Scientist: The surface our antibody Fv covers, on a flagellar protein from Bacillaceae, combines a strand edge, a hydrophobic patch and neighboring helices and loops. Numbering is sequential along each chain, with HC for heavy and LC for light.

The target: MENGIEKLKHLPLSLYRPIQKKQNDTSFQTLFQEKLTISKHARARLDERNIVISDEKWNLMEDRLSEAKQKGIQDALFLSNEGAFIISVKNSTLITAMNRKEAASQIFTNINGTILLD

The starting binder: VH: QVQLVQSGAEVKKPGSSVKVSCKASGGTSSSYAISWVRQAPGQGLEWMGGIIPHWGIPNYAQKFQGRVTITADESTSTAYMELSSLRSEDTAVYYCARERYYKGKLSSGFFDSLDIWGQGTTVTVSS VL: QSALTQPASVSASPGQSITISCTGTSSDGVNLNFVSWYQQHPGKAPKLLIFDVSKRPSGVSHRFSGSKSGNTASLTISGLQAEDEADYYCSSPIRYNGDVFGTGTKVTVL

Predicted starting complex, target first:
């Protein structure tokens, strides 16, 4: 569970696993992984639409967020079976969420990156 | 391997519309984006727009906004590009193209490395 | 018109190396971290040579290499062969989820 000092600070509820922390290929990138926060608006949208994001998918989203930031993406559309997510990469924030039907009727004019999670 | 097969050549009058089809065969999921690219005689490549068929999400180059409609039919693995209000300047070869994606690939925009191309469809607009 | 500018033509003798430039700026919304390169022979569809600046798809010769520096991406063809005579296009994502192609470069093998 706890992997380095920053993870200890961010995981006070989870009581323990060793700092185990790394696989060399992923460990170095993971050490610089951005944490993705959820805006108030996005939380309301997730609740309203009954969208549940698994821990596995959340971790994938954070991995892709880190890569997106390194490659100059500022605003991204993440697509998964659970829904479509607008991410401010600059601010490391989930801005809003919508279900698949809502996404199909949208015109996404202010994003510069797209990630297919499934 | 995925192959993209396009509908045949068309001759059109100014002011009419054309609808070109692009059928994927031997293919995988329709989650991958399909782009439409045209090339007028003696000219360079011009991106027109594209669609993510599984999601029904289209996007269009600003130049073609309002004249182009890109759609897809997952049940037939076919994408369509319709260009309306044709002019002689629309005479070109029209290609569909698809990126061979893997799950979780990061793209900047929808349509950024096109490695599978259709054979092209010649559209001639003449009076 | 295009946000990506290439030289109109480049020529060299067999066995030589050439480099084709592709220049764009972030103020135009291009992102050269995702630049691709295409080869097109007359009457044929384009073929992807390079993606993500420098990666080669399976089956593309190591004679083709890509790089970028600043606002310029480059395609290098080493050991030029007659079959390399073609048109070459760069492409980049551009703001509002689109793509743009460069102006194109005709390569002539002397």
């Amino acid at each position: 569970m706890e992997n380095g000092i920053e993870k200890l600070k961010h995981l006070p509820l989870s009581l323990y696993r060793p700092i185990q922390k790394k696989q060399n290929d992923t460990s170095f990138q993971t050490l610089f992984q951005e944490k993705l926060t959820i805006s108030k608006h996005a939380r309301a949208r997730l609740d309203e639409r009954n969208i549940v994001i698994s821990d596995e998918k959340w971790n994938l989203m954070e991995d892709r967020l880190s890569e997106a930031k390194q490659k100059g993406i500022q605003d991204a559309l993440f697509l998964s079976n659970e829904g479509a997510f607008i991410i401010s990469v600059k601010n490391s924030t989930l801005i809003t969420a919508m279900n698949r039907k809502e996404a199909a009727s949208q015109i996404f004019t202010n994003i510069n990156g797209t990630i297919l999670l499934d | 391997q995925v192959q993209l097969v396009q509908s045949g050549a068309e001759v059109k009058k100014p002011g009419s519309s054309v609808k070109v089809s692009c059928k994927a065969s031997g293919g995988t999921s329709s989650s991958y984006a399909i782009s439409w690219v045209r090339q007028a005689p003696g000219q360079g490549l011009e991106w027109m727009g594209g669609i993510i068929p599984h999601w029904g999400i289209p996007n269009y180059a600003q130049k073609f906004q309002g004249r182009v409609t890109i759609t897809a039919d997952e049940s037939t693995s076919t994408a369509y590009m319709e260009l309306s209000s044709l002019r002689s300047e629309d005479t070109a070869v029209y290609y569909c193209a698809r990126e061979r994606y893997y799950k979780g690939k990061l793209s900047s925009g929808f349509f950024d490395s096109l490695d599978i191309w259709g054979q092209g469809t010649t559209v001639t607009v003449s009076s | 018109q295009s946000a990506l500018t290439q030289p109109a033509s480049v020529s060299a003798s067999p066995g030589q190396s050439i480099t084709i430039s592709c220049t764009g700026t972030s103020s135009d919304g291009v992102n050269l971290n995702f630049v691709s390169w295409y080869q097109q022979h007359p009457g044929k569809a384009p073929k992807l040579l390079i993606f993500d600046v420098s990666k080669r798809p399976s089956g593309v010769s190591h004679r083709f290499s890509g790089s970028k520096s600043g606002n310029t991406a480059s395609l290098t063809i080493s050991g030029l062969q007659a079959e390399d005579e073609a048109d070459y296009y760069c492409s980049s994502p551009i703001r509002y989820n689109g793509d743009v192609f460069g102006t194109g470069t005709k390569v002539t093998v002397l």

Colleague: The HC CDR3 loop pairs with the target's backbone at T114 and L116, HC CDR2 covers the patch around L79, and LC CDR1 meets K71. All structures and binding changes here are computed, not measured in a lab.

Scientist: Is the variant with HC K to F at position 105, LC N to E at 31 and LC Y to N at 96 an improvement?

Colleague: No, it's a predicted step backward. LC N31 originally hydrogen-bonds to the target's K71 backbone, while the other two only graze the surface. The variant has no reliable pose, so the cause is unclear.

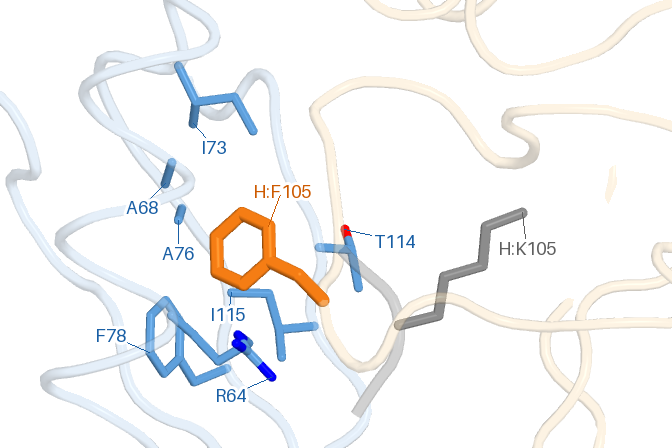
HC K to F at position 105, old side chain gray and new orange, with target residues including T114 and I115 in blue. Only one of the repeated predictions is pictured each time, with dashes for its possible hydrogen bonds; some don't hold up in repeat predictions, and the text doesn't count them.

Scientist: Are the HC swaps G to Y at position 104, S to T at 107 and S to G at 108 beneficial?

Colleague: No, they're predicted to be detrimental. The originals bond to the target's backbone at L116, T114 and N112, respectively. Tyrosine might crowd that pairing, but the variant can't be placed with confidence.

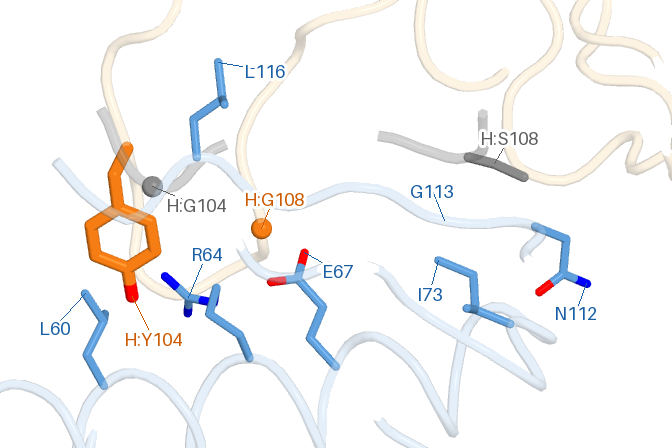
HC G to Y at position 104 and S to G at 108, overlaid on the earlier pose near target R64, N112 and L116.

Scientist: With HC S to W at position 31, G to Q at 109 and F to M at 110, would it lose grip?

Colleague: Yes, its modelled grip loosens. HC S31 brushes target L116, G109 bonds to N112's backbone, and F110 rests on L77 and T114. Losing that ring may matter, though the new contacts are uncertain.

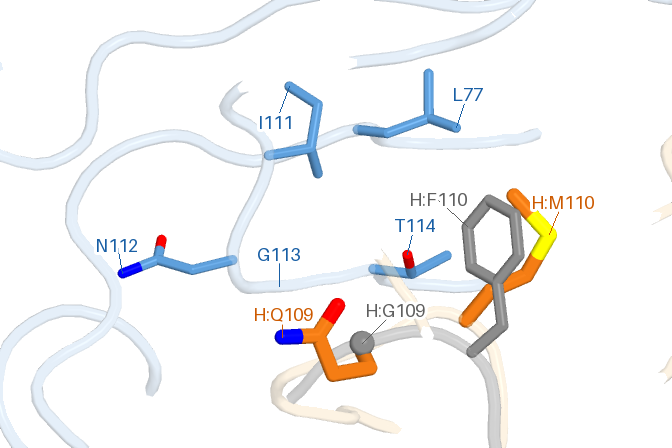
HC F to M at position 110 and G to Q at 109, with target L77, N112 and T114.

Scientist: Is binding worse with HC S to Y at position 31, S to T at 107, G to T at 109 and F to S at 110?

Colleague: Yes, it's predicted to be worse. Two backbone-pairing residues change, and serine can hardly replace phenylalanine against target L77. Without a dependable pose, I can't single out one swap.

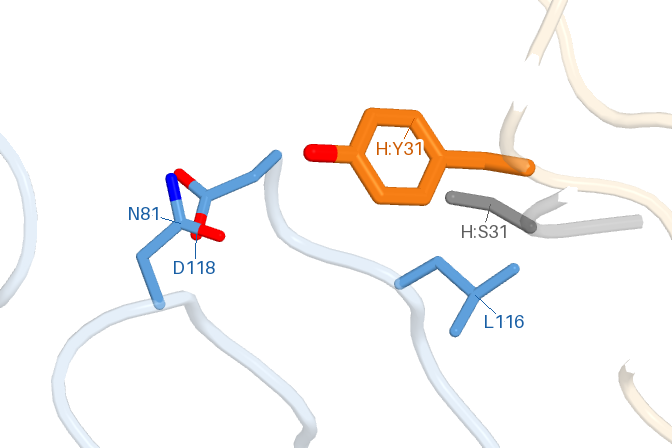
HC S to Y at position 31, overlaid on the earlier pose near target N81, L116 and D118.

Scientist: Do HC S to F at position 29, S to N at 31 and H to F at 54 give the target a stronger partner?

Colleague: No, a weaker one is expected, so the start remains the working design. Of these, only HC H54 makes a firm contact, a backbone hydrogen bond to target R100. The new geometry is too uncertain to explain the loss.

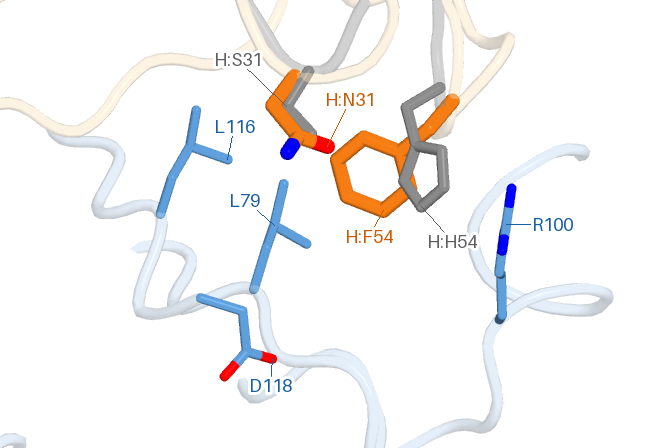
HC H to F at position 54 and S to N at 31, overlaid on the earlier pose near target R100 and L116.

Scientist: Up, down or flat: binding after HC Y to L at position 101, HC S to V at 107 and LC R to N at 95?

Colleague: Sharply up in the prediction, and this becomes the working design. HC L101 keeps the packing against target L116, and HC V107 keeps the backbone pairing with T114. Valine favors extended strands, which may steady the loop. LC N95 hydrogen-bonds to target N112, where arginine has no lasting contact. Any of the three could contribute.

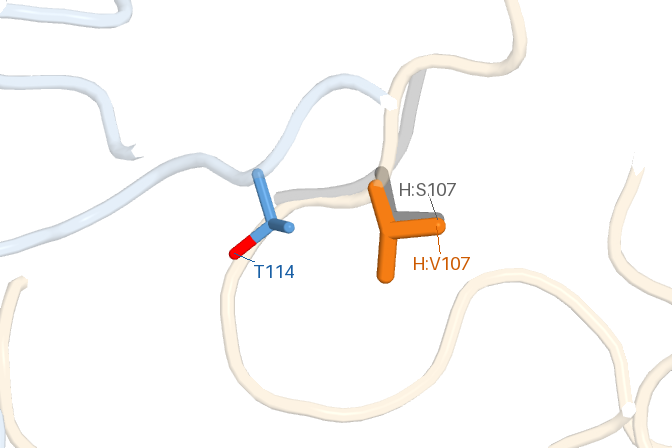
HC S to V at position 107, with target T114.

Scientist: Does HC L to I at position 106, with LC Y to Q at 96, improve on that?

Colleague: Yes, it's a predicted improvement, and both carry forward. HC I106 retains leucine's contacts with target E67, A68 and I115 and adds R64. LC Y96, by now bonded to target Q74 and D75, gives way to a glutamine that bonds to the backbone of N110 and I111. A slimmer polar residue may suit that loop.

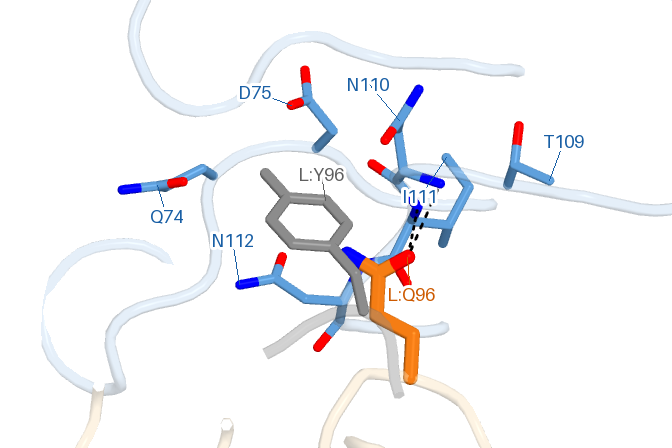
LC Y to Q at position 96, with target Q74, D75, N110 and I111.

Scientist: Does engagement benefit from HC K to Q at position 103, G to N at 104 and I to T at 106, plus LC F to L at 34?

Colleague: No, predicted binding suffers badly. HC K103 lies against target L60, L117 and D118, HC G104 bonds to R64 and L116, and LC F34 covers K71 and I73. Shrinking HC I106 and LC F34 may cost hydrophobic packing, but no trustworthy pose confirms that.

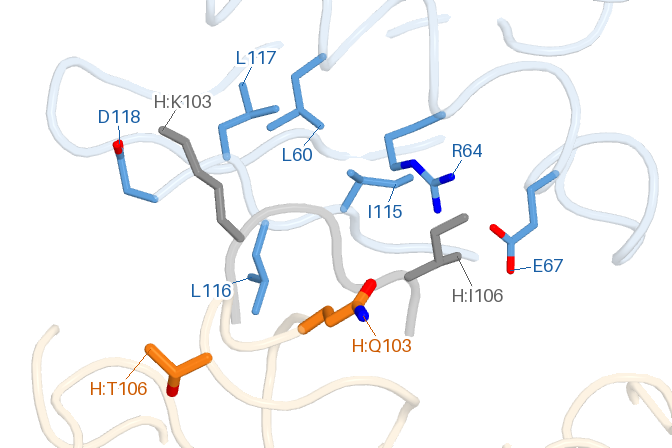
HC I to T at position 106 and K to Q at 103, overlaid on the earlier pose near target L60, I115 and D118.

Scientist: Would HC G to N at position 109 and LC F to Y at 34 loosen its grip?

Colleague: Yes, greatly, as modelled. HC 109 goes from no stable contact in the working design to grazing target N112. LC Y34 bonds to target Q70 but gives up I73, the binder shifts, and LC N33 loses K71. An added hydrogen bond needn't repay a disturbed neighborhood.

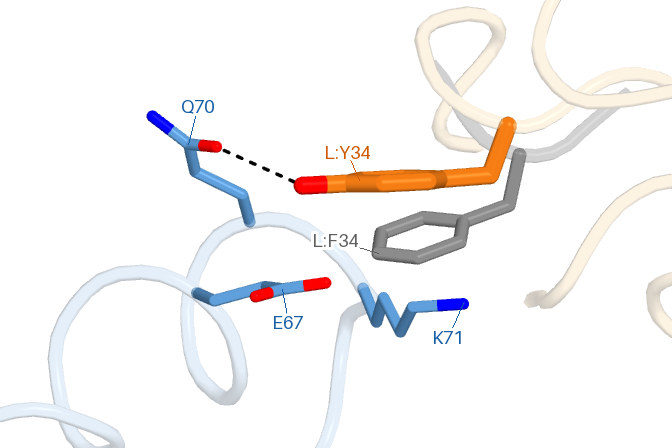
LC F to Y at position 34, with the old binder overlaid on the new pose near target Q70 and K71.

Scientist: Is the variant with HC K to Y at position 103 and LC Q to L at 96 a worse binder?

Colleague: Yes, far worse by prediction. HC Y103 touches the same target residues as lysine but lacks its positive charge near D118. LC L96 loses the bonds to target N110 and I111 and merely brushes T109. Either could be responsible.

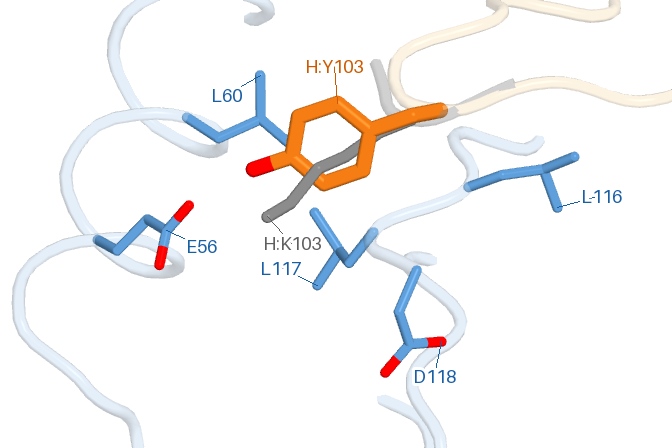
HC K to Y at position 103, with target E56, L60, L117 and D118.

Scientist: Do we get a stronger partner from HC L to V at position 101, V to I at 107 and S to R at 108, plus LC Q to D at 96?

Colleague: No, a much weaker one is predicted. HC V101 and I107 preserve the old contacts, but HC R108 loses serine's bond to target N112, and LC D96 lets go of N110 and I111. Releasing that loop seems the likelier cause.

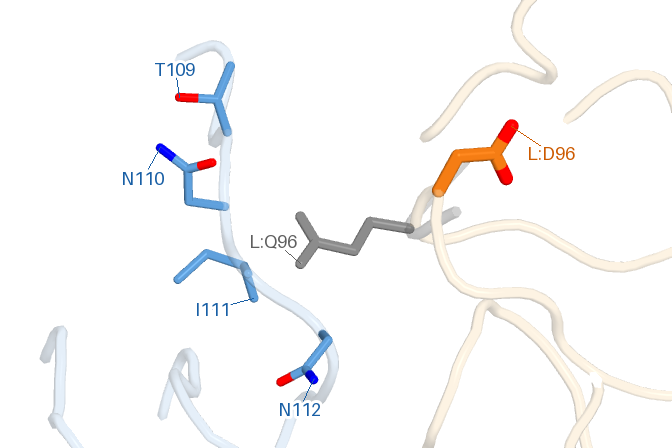
LC Q to D at position 96, with target T109 through N112.

Scientist: Up, down or flat after HC L to H at position 101 and Y to L at 102?

Colleague: Computed binding is far down. HC H101 loses leucine's packing on target L116, although HC L102 now sits against it more closely than tyrosine. HC K105 also loses its backbone bond to L116, suggesting weakened strand pairing.

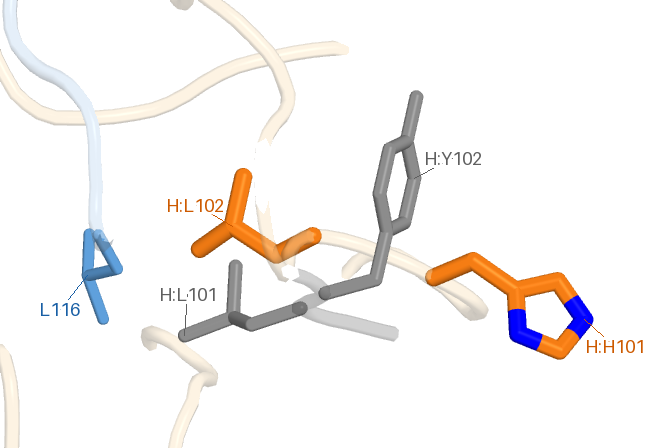
HC L to H at position 101 and Y to L at 102, with target L116.

Scientist: Is it an improvement to combine HC W to F at position 55 and P to A at 58 with LC I to T at 94 and G to I at 98?

Colleague: Yes, a large predicted one, giving a new working design. HC F55 keeps target L79 and R100 and adds S80 and L116, while HC I57 gains L79, A103 and F108. Perhaps the smaller ring, or removing proline, lets the loop settle. HC A58 and LC T94 gain only glancing contacts and LC I98 none, but no swap is tested alone.

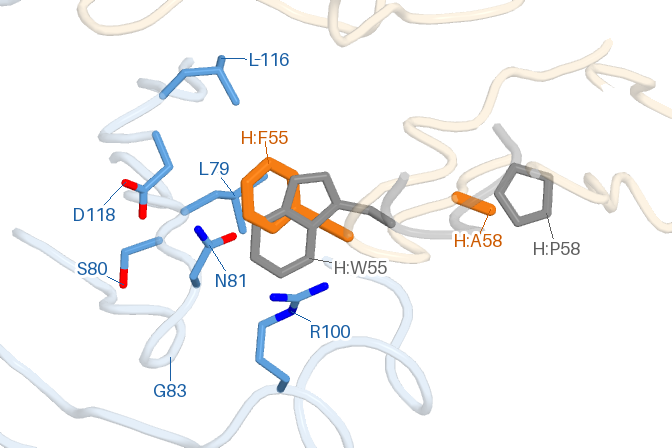
HC W to F at position 55 and P to A at 58, with target L79, S80, R100 and L116.

Scientist: Can HC F to E at position 55, G to N at 56 and G to A at 104, plus LC N to T at 95, be called beneficial?

Colleague: No, they're predicted to be very detrimental. HC G56 and LC N95 touch the target only lightly at this point. Glutamate would bring charge to hydrophobic target L79 and L116, and alanine might crowd the backbone pairing, but no clear pose supports either guess.

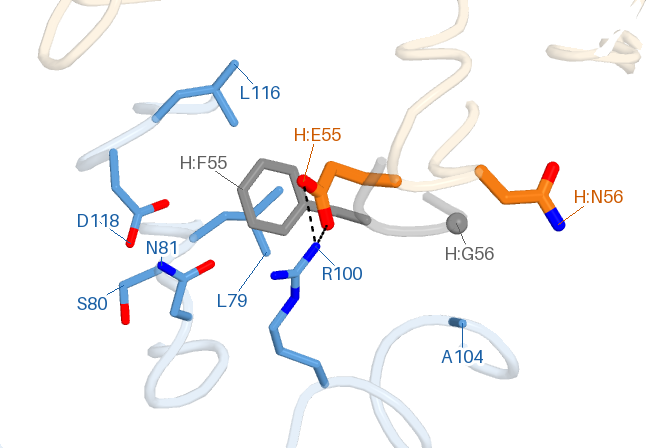
HC F to E at position 55 and G to N at 56, with target L79, A104 and L116.

Scientist: Would it lose hold with HC F to G at position 55, G to F at 56 and G to D at 104?

Colleague: Yes, its expected hold is far looser. The relocated ring meets target A104, while HC 55 and I57 both lose L79. HC D104 still pairs with target L116 but drops the R64 bond. Both changes could hurt.

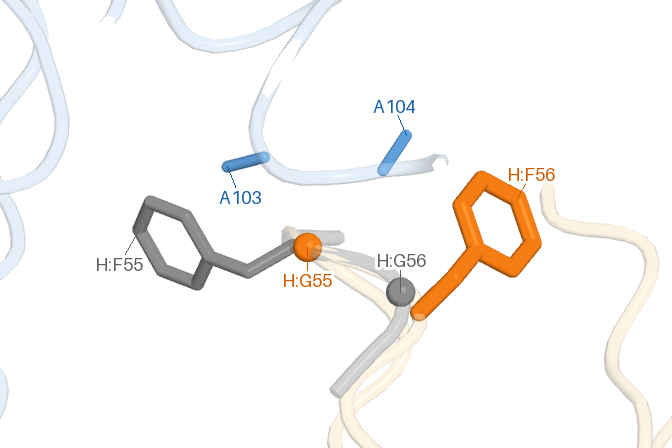
HC F to G at position 55 and G to F at 56, with the old binder overlaid on the new pose near target A103 and A104.

Scientist: Is binding worse with HC I to T at position 52 and Y to L at 102?

Colleague: Yes, much worse in the prediction. HC 52 loses light contacts with target L79 and T114, and HC 102 still skims L116, which explains little. The effect may be indirect: HC K105 loses target L116, and LC D52 loses its salt bridge with K71.

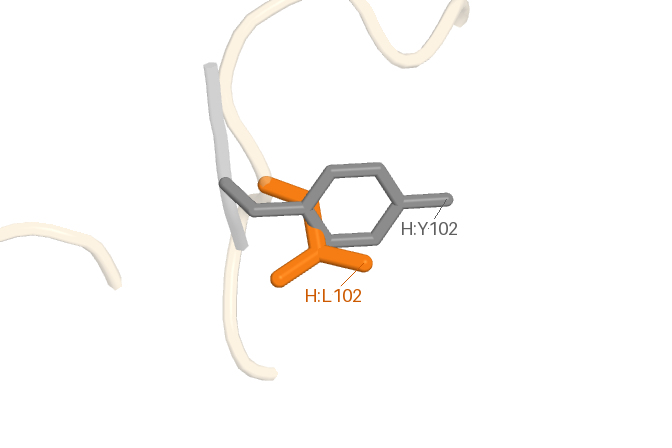
HC Y to L at position 102, with no target residue near enough to draw.

Scientist: Which design comes out best overall?

Colleague: The one carrying HC F55, A58, L101, I106 and V107 with LC T94, N95, Q96 and I98. Its modelled interface is confident, and it's predicted to bind far better than the start.

Its sequence: VH: QVQLVQSGAEVKKPGSSVKVSCKASGGTSSSYAISWVRQAPGQGLEWMGGIIPHFGIANYAQKFQGRVTITADESTSTAYMELSSLRSEDTAVYYCARERLYKGKIVSGFFDSLDIWGQGTTVTVSS VL: QSALTQPASVSASPGQSITISCTGTSSDGVNLNFVSWYQQHPGKAPKLLIFDVSKRPSGVSHRFSGSKSGNTASLTISGLQAEDEADYYCSSPTNQNIDVFGTGTKVTVL

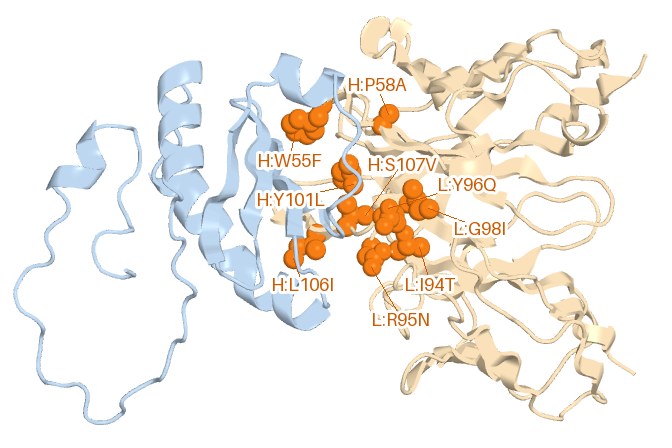
The final complex, target pale blue and binder pale orange, with side chains that differ from the start as orange spheres.

Scientist: So what does this target want from a binder?

Colleague: The predictions favor HC 104 to 108 running along the target's backbone from L116 to N112, with glycine at 104, branched hydrophobic residues at 106 and 107, and serine at 108. They favor nonpolar HC F55, I57 and L101 over target L79, F108 and L116. Around these, HC K103 forms a salt bridge with target E56, LC N31, N33, F34 and D52 surround K71, and polar LC Q96 and N97 sit by the I111 loop.

They disfavor variants that replace HC G104 or Y102, remove the ring at HC 55, alter LC F34, or put leucine or aspartate at LC 96. Since every variant combines swaps, each single-position preference remains an inference.